# A minibinder for bacterial acetyl-CoA carboxylase carboxyl transferase subunit beta

A phenylalanine on a helix marks this site on the carboxyl transferase beta subunit of bacterial acetyl-CoA carboxylase. It forms a hydrophobic patch with an isoleucine and a valine, bordered by charged residues.

Target sequence: MSDQAPILAASAVVRDEQERILLVQRANPPDKGCWTLPGGRVDPGETLEQAAIREVFEETGLVIRIVRELGQLDVPDGKGGIYEIHDFLAEKIDGKAVAGDDAAAIGWFRNDELSKLPLTPDLLQYLNRYGVYS

Starting binder, 80 residues: MSERERRLRALREVEEVGLRIVEELEDVPRGRLPSERVRAVLAELERARALLERARGDSAESRRAETALRMAETLLEAAQ

The binder's third helix lies across the patch, made of target I53, F57 and V63. Its early turns meet target D43, E46, R54 and E58, while a binder loop reaches target R65 and D94. Each design is compared with the reference, the best binder up to that point. All structures and binding outcomes here are computer predictions, not measurements.

## 1. E26->A

Binder E26, in helix 1, only grazes target R65 and I93. The E26->A variant is a keeper: it is predicted to bind better and becomes the reference.

Alanine touches the same residues just as lightly, so the contacts do not explain the gain. A small side chain may simply fit more easily beside these strands.

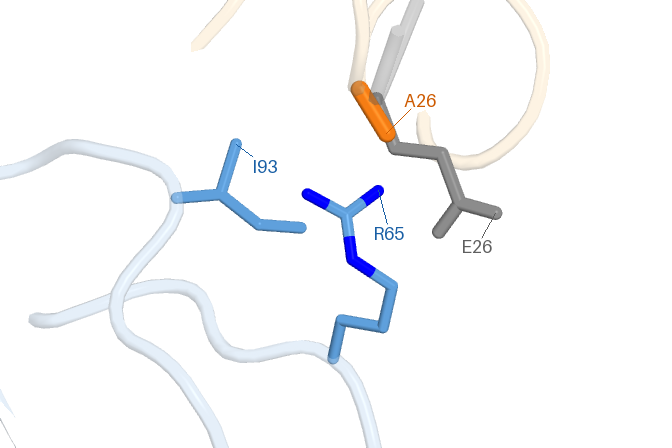
Binder E26->A near target R65 and I93, with the old side chain in gray, the new one in orange and target residues in blue. In every panel, a dashed line is a polar contact in that particular model; the description keeps to bonds found in a majority of the models.

## 2. V22->I and M71->K

Binder V22, in helix 1, brushes target V63, while M71, in helix 3, rests on target I53, F57 and V63. Predicted binding strength for this design seems far lower than for the reference.

No reliable bound arrangement emerges. Burying a lysine charge in the hydrophobic patch is a plausible cause, but the effects of the two swaps cannot be separated.

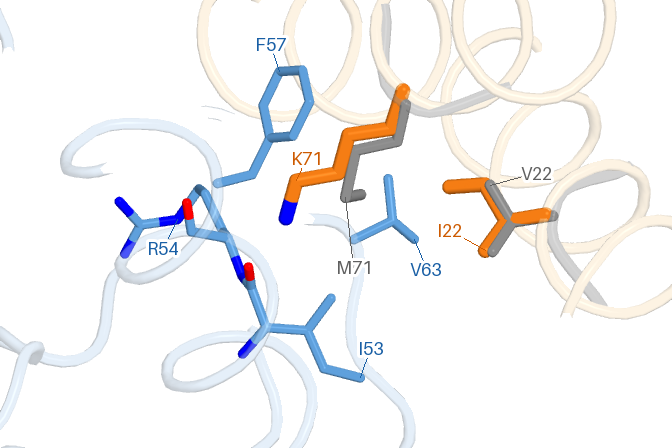
Binder M71->K and V22->I, laid onto the earlier design's pose, with target I53, R54, F57 and V63.

## 3. M71->V and L75->V

Both swaps shorten side chains in binder helix 3, where M71 covers target I53, F57 and V63, and L75 lies against target V63, I93 and D94. With both valines in place, binding is expected to fall sharply relative to the reference.

The binder cannot be placed on the target with confidence. Valine keeps the hydrophobic character, so shorter reach or a poorer fit to a helix may be responsible, at either position or both.

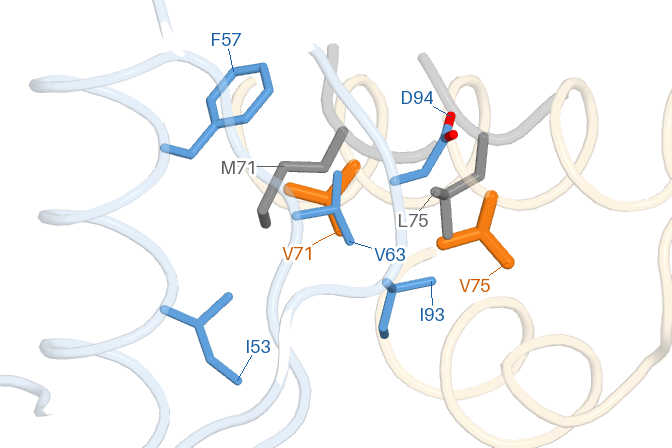
Binder M71->V and L75->V with target I53, F57, V63, I93 and D94.

## 4. R30->A and R70->P

Binder loop residue R30 forms a salt bridge with target D94, and R70, in helix 3, leans on target F57. This variant is one to drop, with much weaker predicted binding.

A30 has no lasting target contact. P70 still meets F57, but binder R63 loses its salt bridge to target E58, and binder R64 lets go of target D43. Proline probably distorts the helix, although the missing R30 bridge may also contribute.

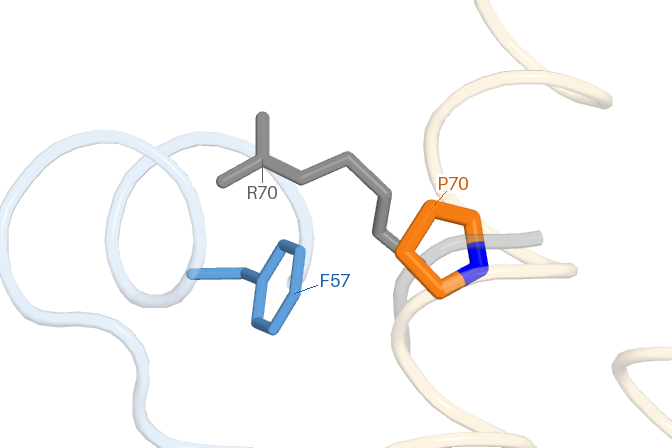
Binder R70->P beside target F57.

## 5. T67->S and M71->R

In binder helix 3, T67 touches target R54, F57 and E58 and hydrogen bonds to E58, while M71 sits on the hydrophobic patch. Modelled binding for this pair looks far weaker than for the reference.

S67 keeps only R54. R71 still spans I53, F57 and V63, but brings a charge onto a nonpolar surface. Binder R63 also loses its bridge to target E58, and binder R64 its packing against target D43. Either swap could be unsettling this stretch of helix.

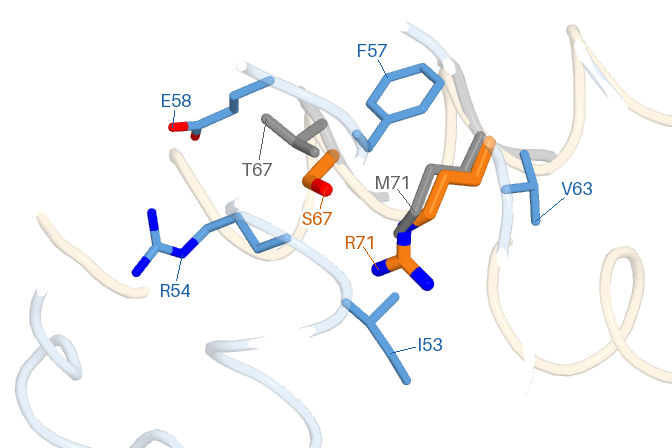
Binder M71->R and T67->S with target I53, R54, F57, E58 and V63.

## 6. R63->L

Binder R63, in helix 3, forms salt bridges with target D43 and E58, close to the like charge of target R54. Once leucine replaces it, binding is expected to decrease greatly relative to the reference.

L63 finds no consistent partner. The salt bridge from binder R64 to D43 and the hydrogen bond from binder T67 to E58 disappear too. These polar links apparently outweigh any repulsion from R54.

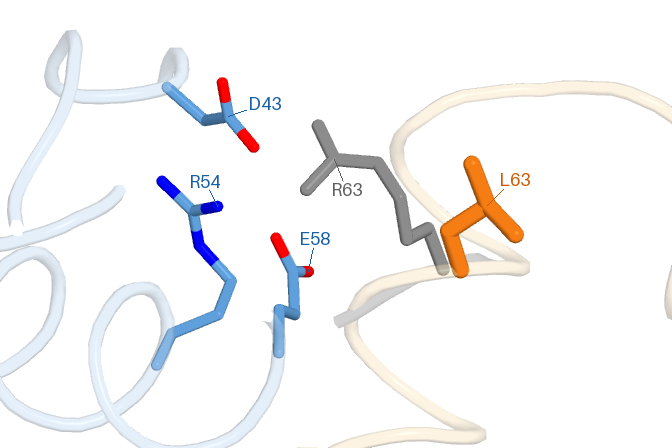
Binder R63->L with target D43, R54 and E58.

## 7. T74->V

Binder T74, in helix 3, sits against target V63. The T74->V variant is one to keep, with stronger predicted binding, and the reference now carries A26 and V74.

Valine holds on to V63 and adds target F57. It has nearly the shape of threonine, with a methyl in place of the hydroxyl, which probably suits this nonpolar surface better.

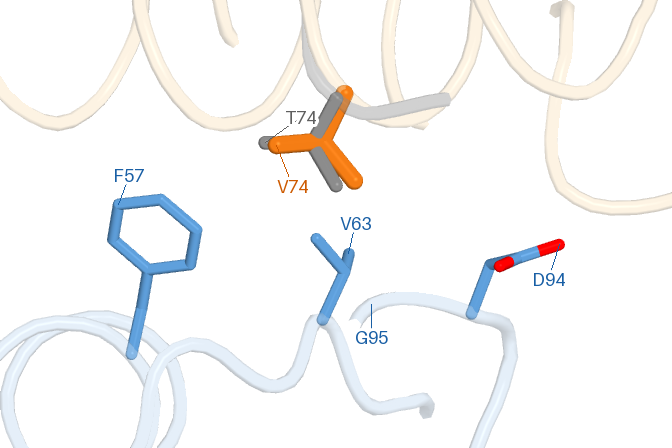
Binder T74->V with target F57, V63, D94 and G95.

## 8. R64->Q

Binder R64, in helix 3, lies along target D43, E46 and R54, with a salt bridge to D43 and a hydrogen bond to the backbone of target P44. Computed binding strength for R64->Q seems lower than for the reference.

Glutamine preserves the hydrogen bond and the E46 contact but gives up D43 and R54. Binder A26 settles against target I93, which apparently does not make up for losing arginine's charge and length.

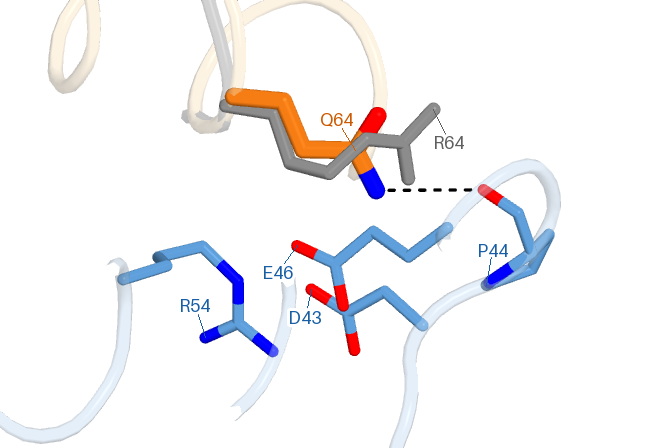
Binder R64->Q with target D43, P44, E46 and R54.

## 9. L19->F and A60->R

Binder L19, in helix 1, contacts target Q50, and A60, in helix 3, scarcely reaches target D43. With the two swaps made, binding is expected to increase relative to the reference. Both are carried forward, joining A26 and V74.

F19 extends from Q50 to target I53, at the edge of the hydrophobic patch. R60 presses against D43 and forms a salt bridge with it. Both look helpful, but neither can be credited alone.

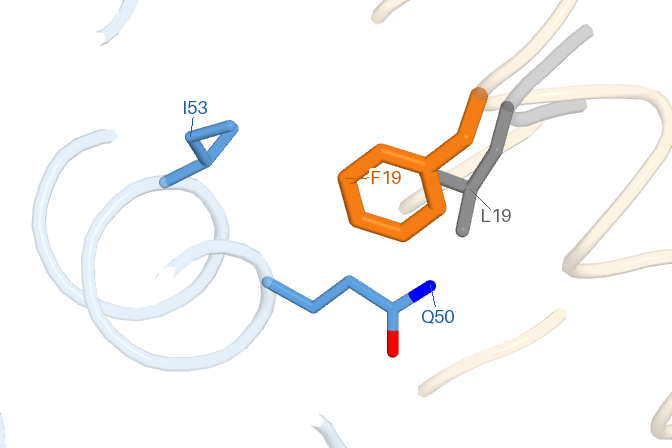
Binder L19->F with target Q50 and I53.

## 10. A26->V

In the current reference, binder A26 rests on target I93 and makes a backbone hydrogen bond with target R65. The A26->V variant is dropped, as it is predicted to bind worse.

Valine packs against both residues, but the hydrogen bond is gone. Elsewhere, binder R63 gains a bridge to target E58, and binder V74 replaces L75 against target D94. Since alanine also outperforms glutamate here, a small side chain probably allows a closer backbone approach.

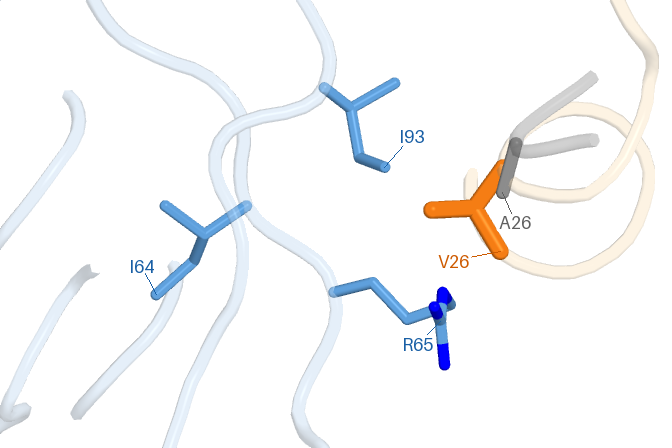
Binder A26->V with target I64, R65 and I93.

## 11. R64->L

Binder R64 still pairs with target D43, hydrogen bonds to the P44 backbone and touches E46 and R54. Predicted binding for R64->L appears much weaker than for the reference.

Leucine lies against D43 and R54 but can make neither polar bond. Binder M71 picks up target R54, while binder L75 leaves target D94. Glutamine keeps the hydrogen bond and costs less, albeit in an earlier reference, which suggests that packing alone is not enough here.

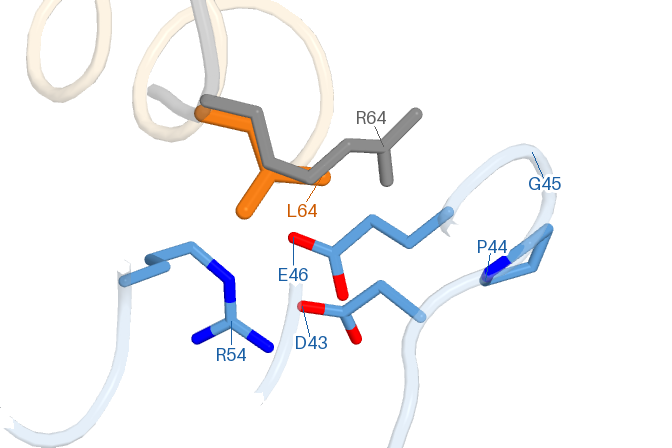
Binder R64->L with target D43, P44, G45, E46 and R54.

## 12. M71->F

This swap puts an aromatic ring where binder M71 meets target I53, F57 and V63. With phenylalanine there, binding is expected to drop far below that of the reference.

The bound position is too uncertain to read contacts from. A rigid ring may be unable to fit a space that flexible methionine bends into.

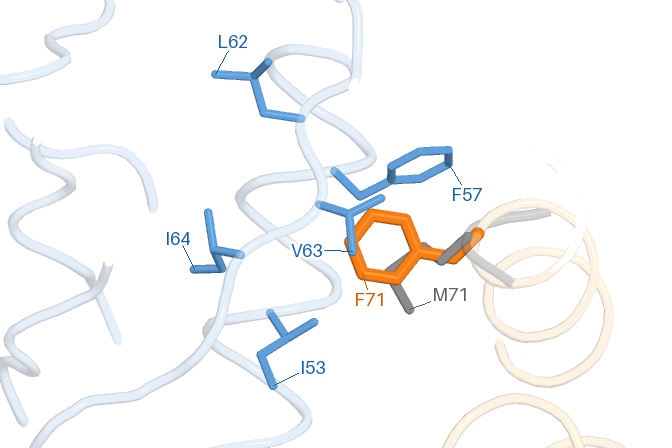
Binder M71->F, laid onto the earlier design's pose, with target I53, F57, L62, V63 and I64.

## 13. M71->V

Binder M71, on the same patch, now becomes valine with L75 left intact. This variant is a drop, with far poorer computed binding.

V71 still touches target I53, F57 and V63, but other contacts are lost: binder D27 with target R65, V74 with target F57, and L75 with target D94. The binder may have to shift to bring the shorter side chain onto the patch.

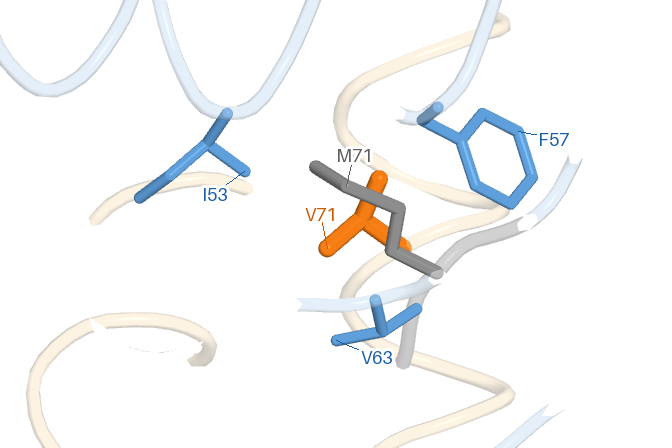
Binder M71->V with target I53, F57 and V63.

## 14. M71->I

Isoleucine is close in size to binder M71, which spans target I53, F57 and V63, but it branches near the backbone. Modelled binding strength for M71->I seems far lower than for the reference.

I71 misses I53. Binder V74 trades target F57 for D94, and binder L75 and A78 both lose D94. Together with the other swaps at 71, this points to a need for a long, unbranched, uncharged side chain.

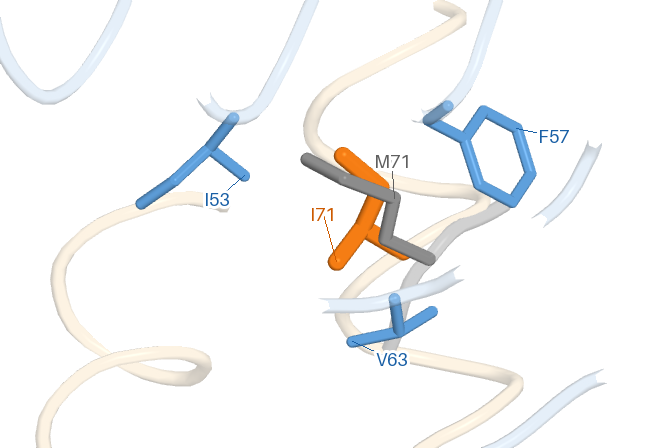
Binder M71->I with target I53, F57 and V63.

## 15. A26->K and R64->E

Binder A26 sits against target I93 with its backbone hydrogen bond to R65, and binder R64 engages target D43, P44, E46 and R54. Once both swaps are made, binding is expected to decrease steeply relative to the reference.

There is no dependable model of the complex. E64 would face the acidic D43 and E46, and K26 would bring bulk and positive charge next to R65. Either mismatch could account for the loss.

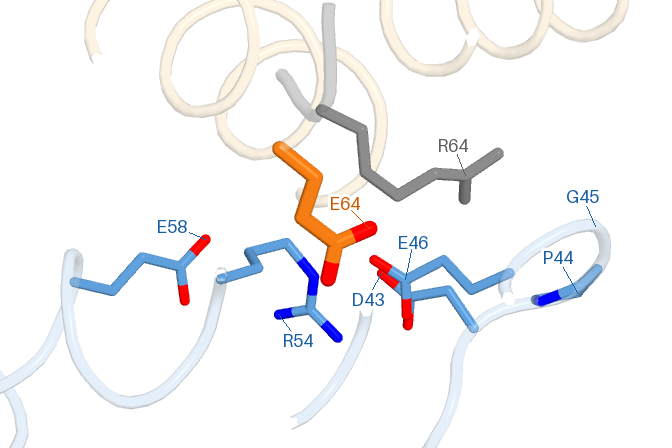
Binder R64->E with target D43, P44, G45, E46, R54 and E58.

## 16. F19->K

Binder F19, in helix 1, covers target Q50 and I53. The F19->K variant is set aside, since its predicted binding is worse.

Lysine only skims Q50 and loses I53. Among other shifts, binder R60 gains target P44 and binder R63 bridges to target E58, while binder L75 loses target D94. The ring's nonpolar packing seems to be worth more than those gains.

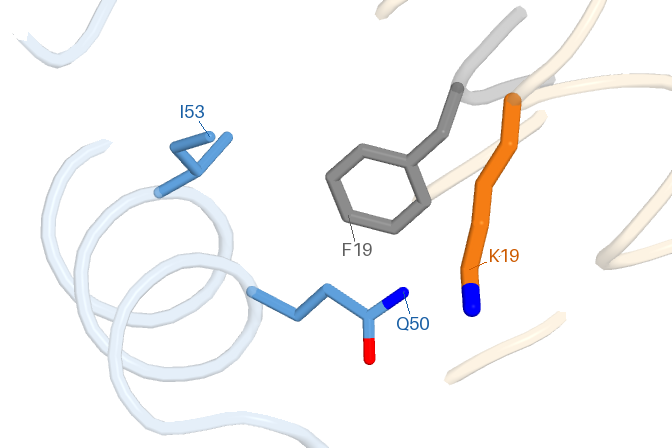
Binder F19->K with target Q50 and I53.

## 17. E15->A

Binder E15, in helix 1, lies near target E46, another negative charge. Computed binding for E15->A looks weaker than for the reference, so E15 stays.

Alanine removes the like-charge pairing and makes no stable contact of its own. Binder M71 gains target R54, and binder L75 loses target D94. These changes do not clearly explain the result, though glutamate may help to stabilize or position helix 1.

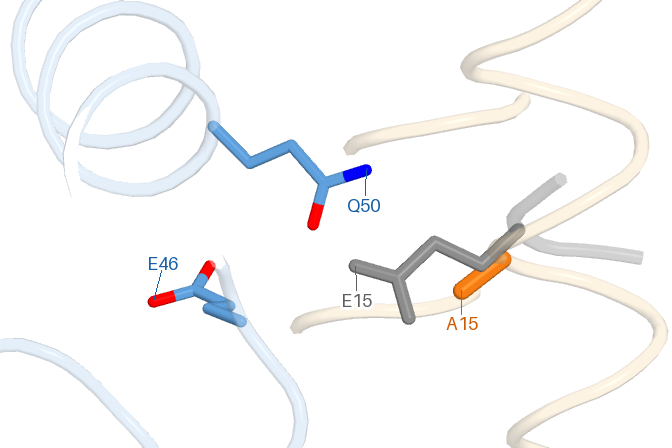
Binder E15->A with target E46 and Q50.

## The final design and what the target wants

The best overall is design 9, which carries L19->F, E26->A, A60->R and T74->V. It is predicted to bind far better than the starting binder, and its interface is modelled with confidence.

Final sequence: MSERERRLRALREVEEVGFRIVEELADVPRGRLPSERVRAVLAELERARALLERARGDSRESRRAETALRMAEVLLEAAQ

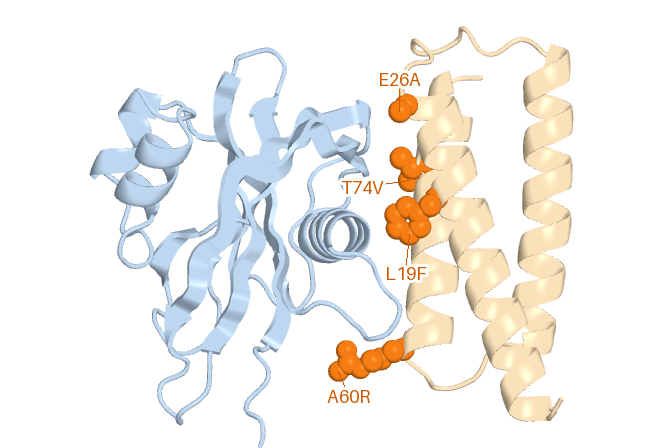
The whole final complex, with the target in pale blue, the binder in pale orange and the side chains that differ from the start as orange spheres.

The predictions favor a closely fitted hydrophobic center on target I53, F57 and V63. Binder position 71 needs methionine among the residues tried, as even valine, isoleucine and phenylalanine each cost a great deal. Around it, valine does better than threonine at 74, phenylalanine does better than lysine at 19, and L75 extends the packing toward target I93.

At the acidic loop around target D43, the predictions favor arginines. Binder R64 supplies both a salt bridge and a hydrogen bond to the backbone, and R60, introduced only together with F19, adds a bridge. R63 does far better than leucine in an earlier reference, although it has no steady contact in the final complex. On the strand side, small A26 suits target R65 and I93, while binder D27 and R30 pair with target R65 and D94 respectively.

The swaps to avoid are branched or aromatic residues at 71, loss of arginine at 63 or 64, and larger side chains at 26. Charge at 71 and proline within helix 3 also look unfavorable, though only paired swaps test them. The predictions also favor keeping binder E15, despite the like charge of target E46 nearby.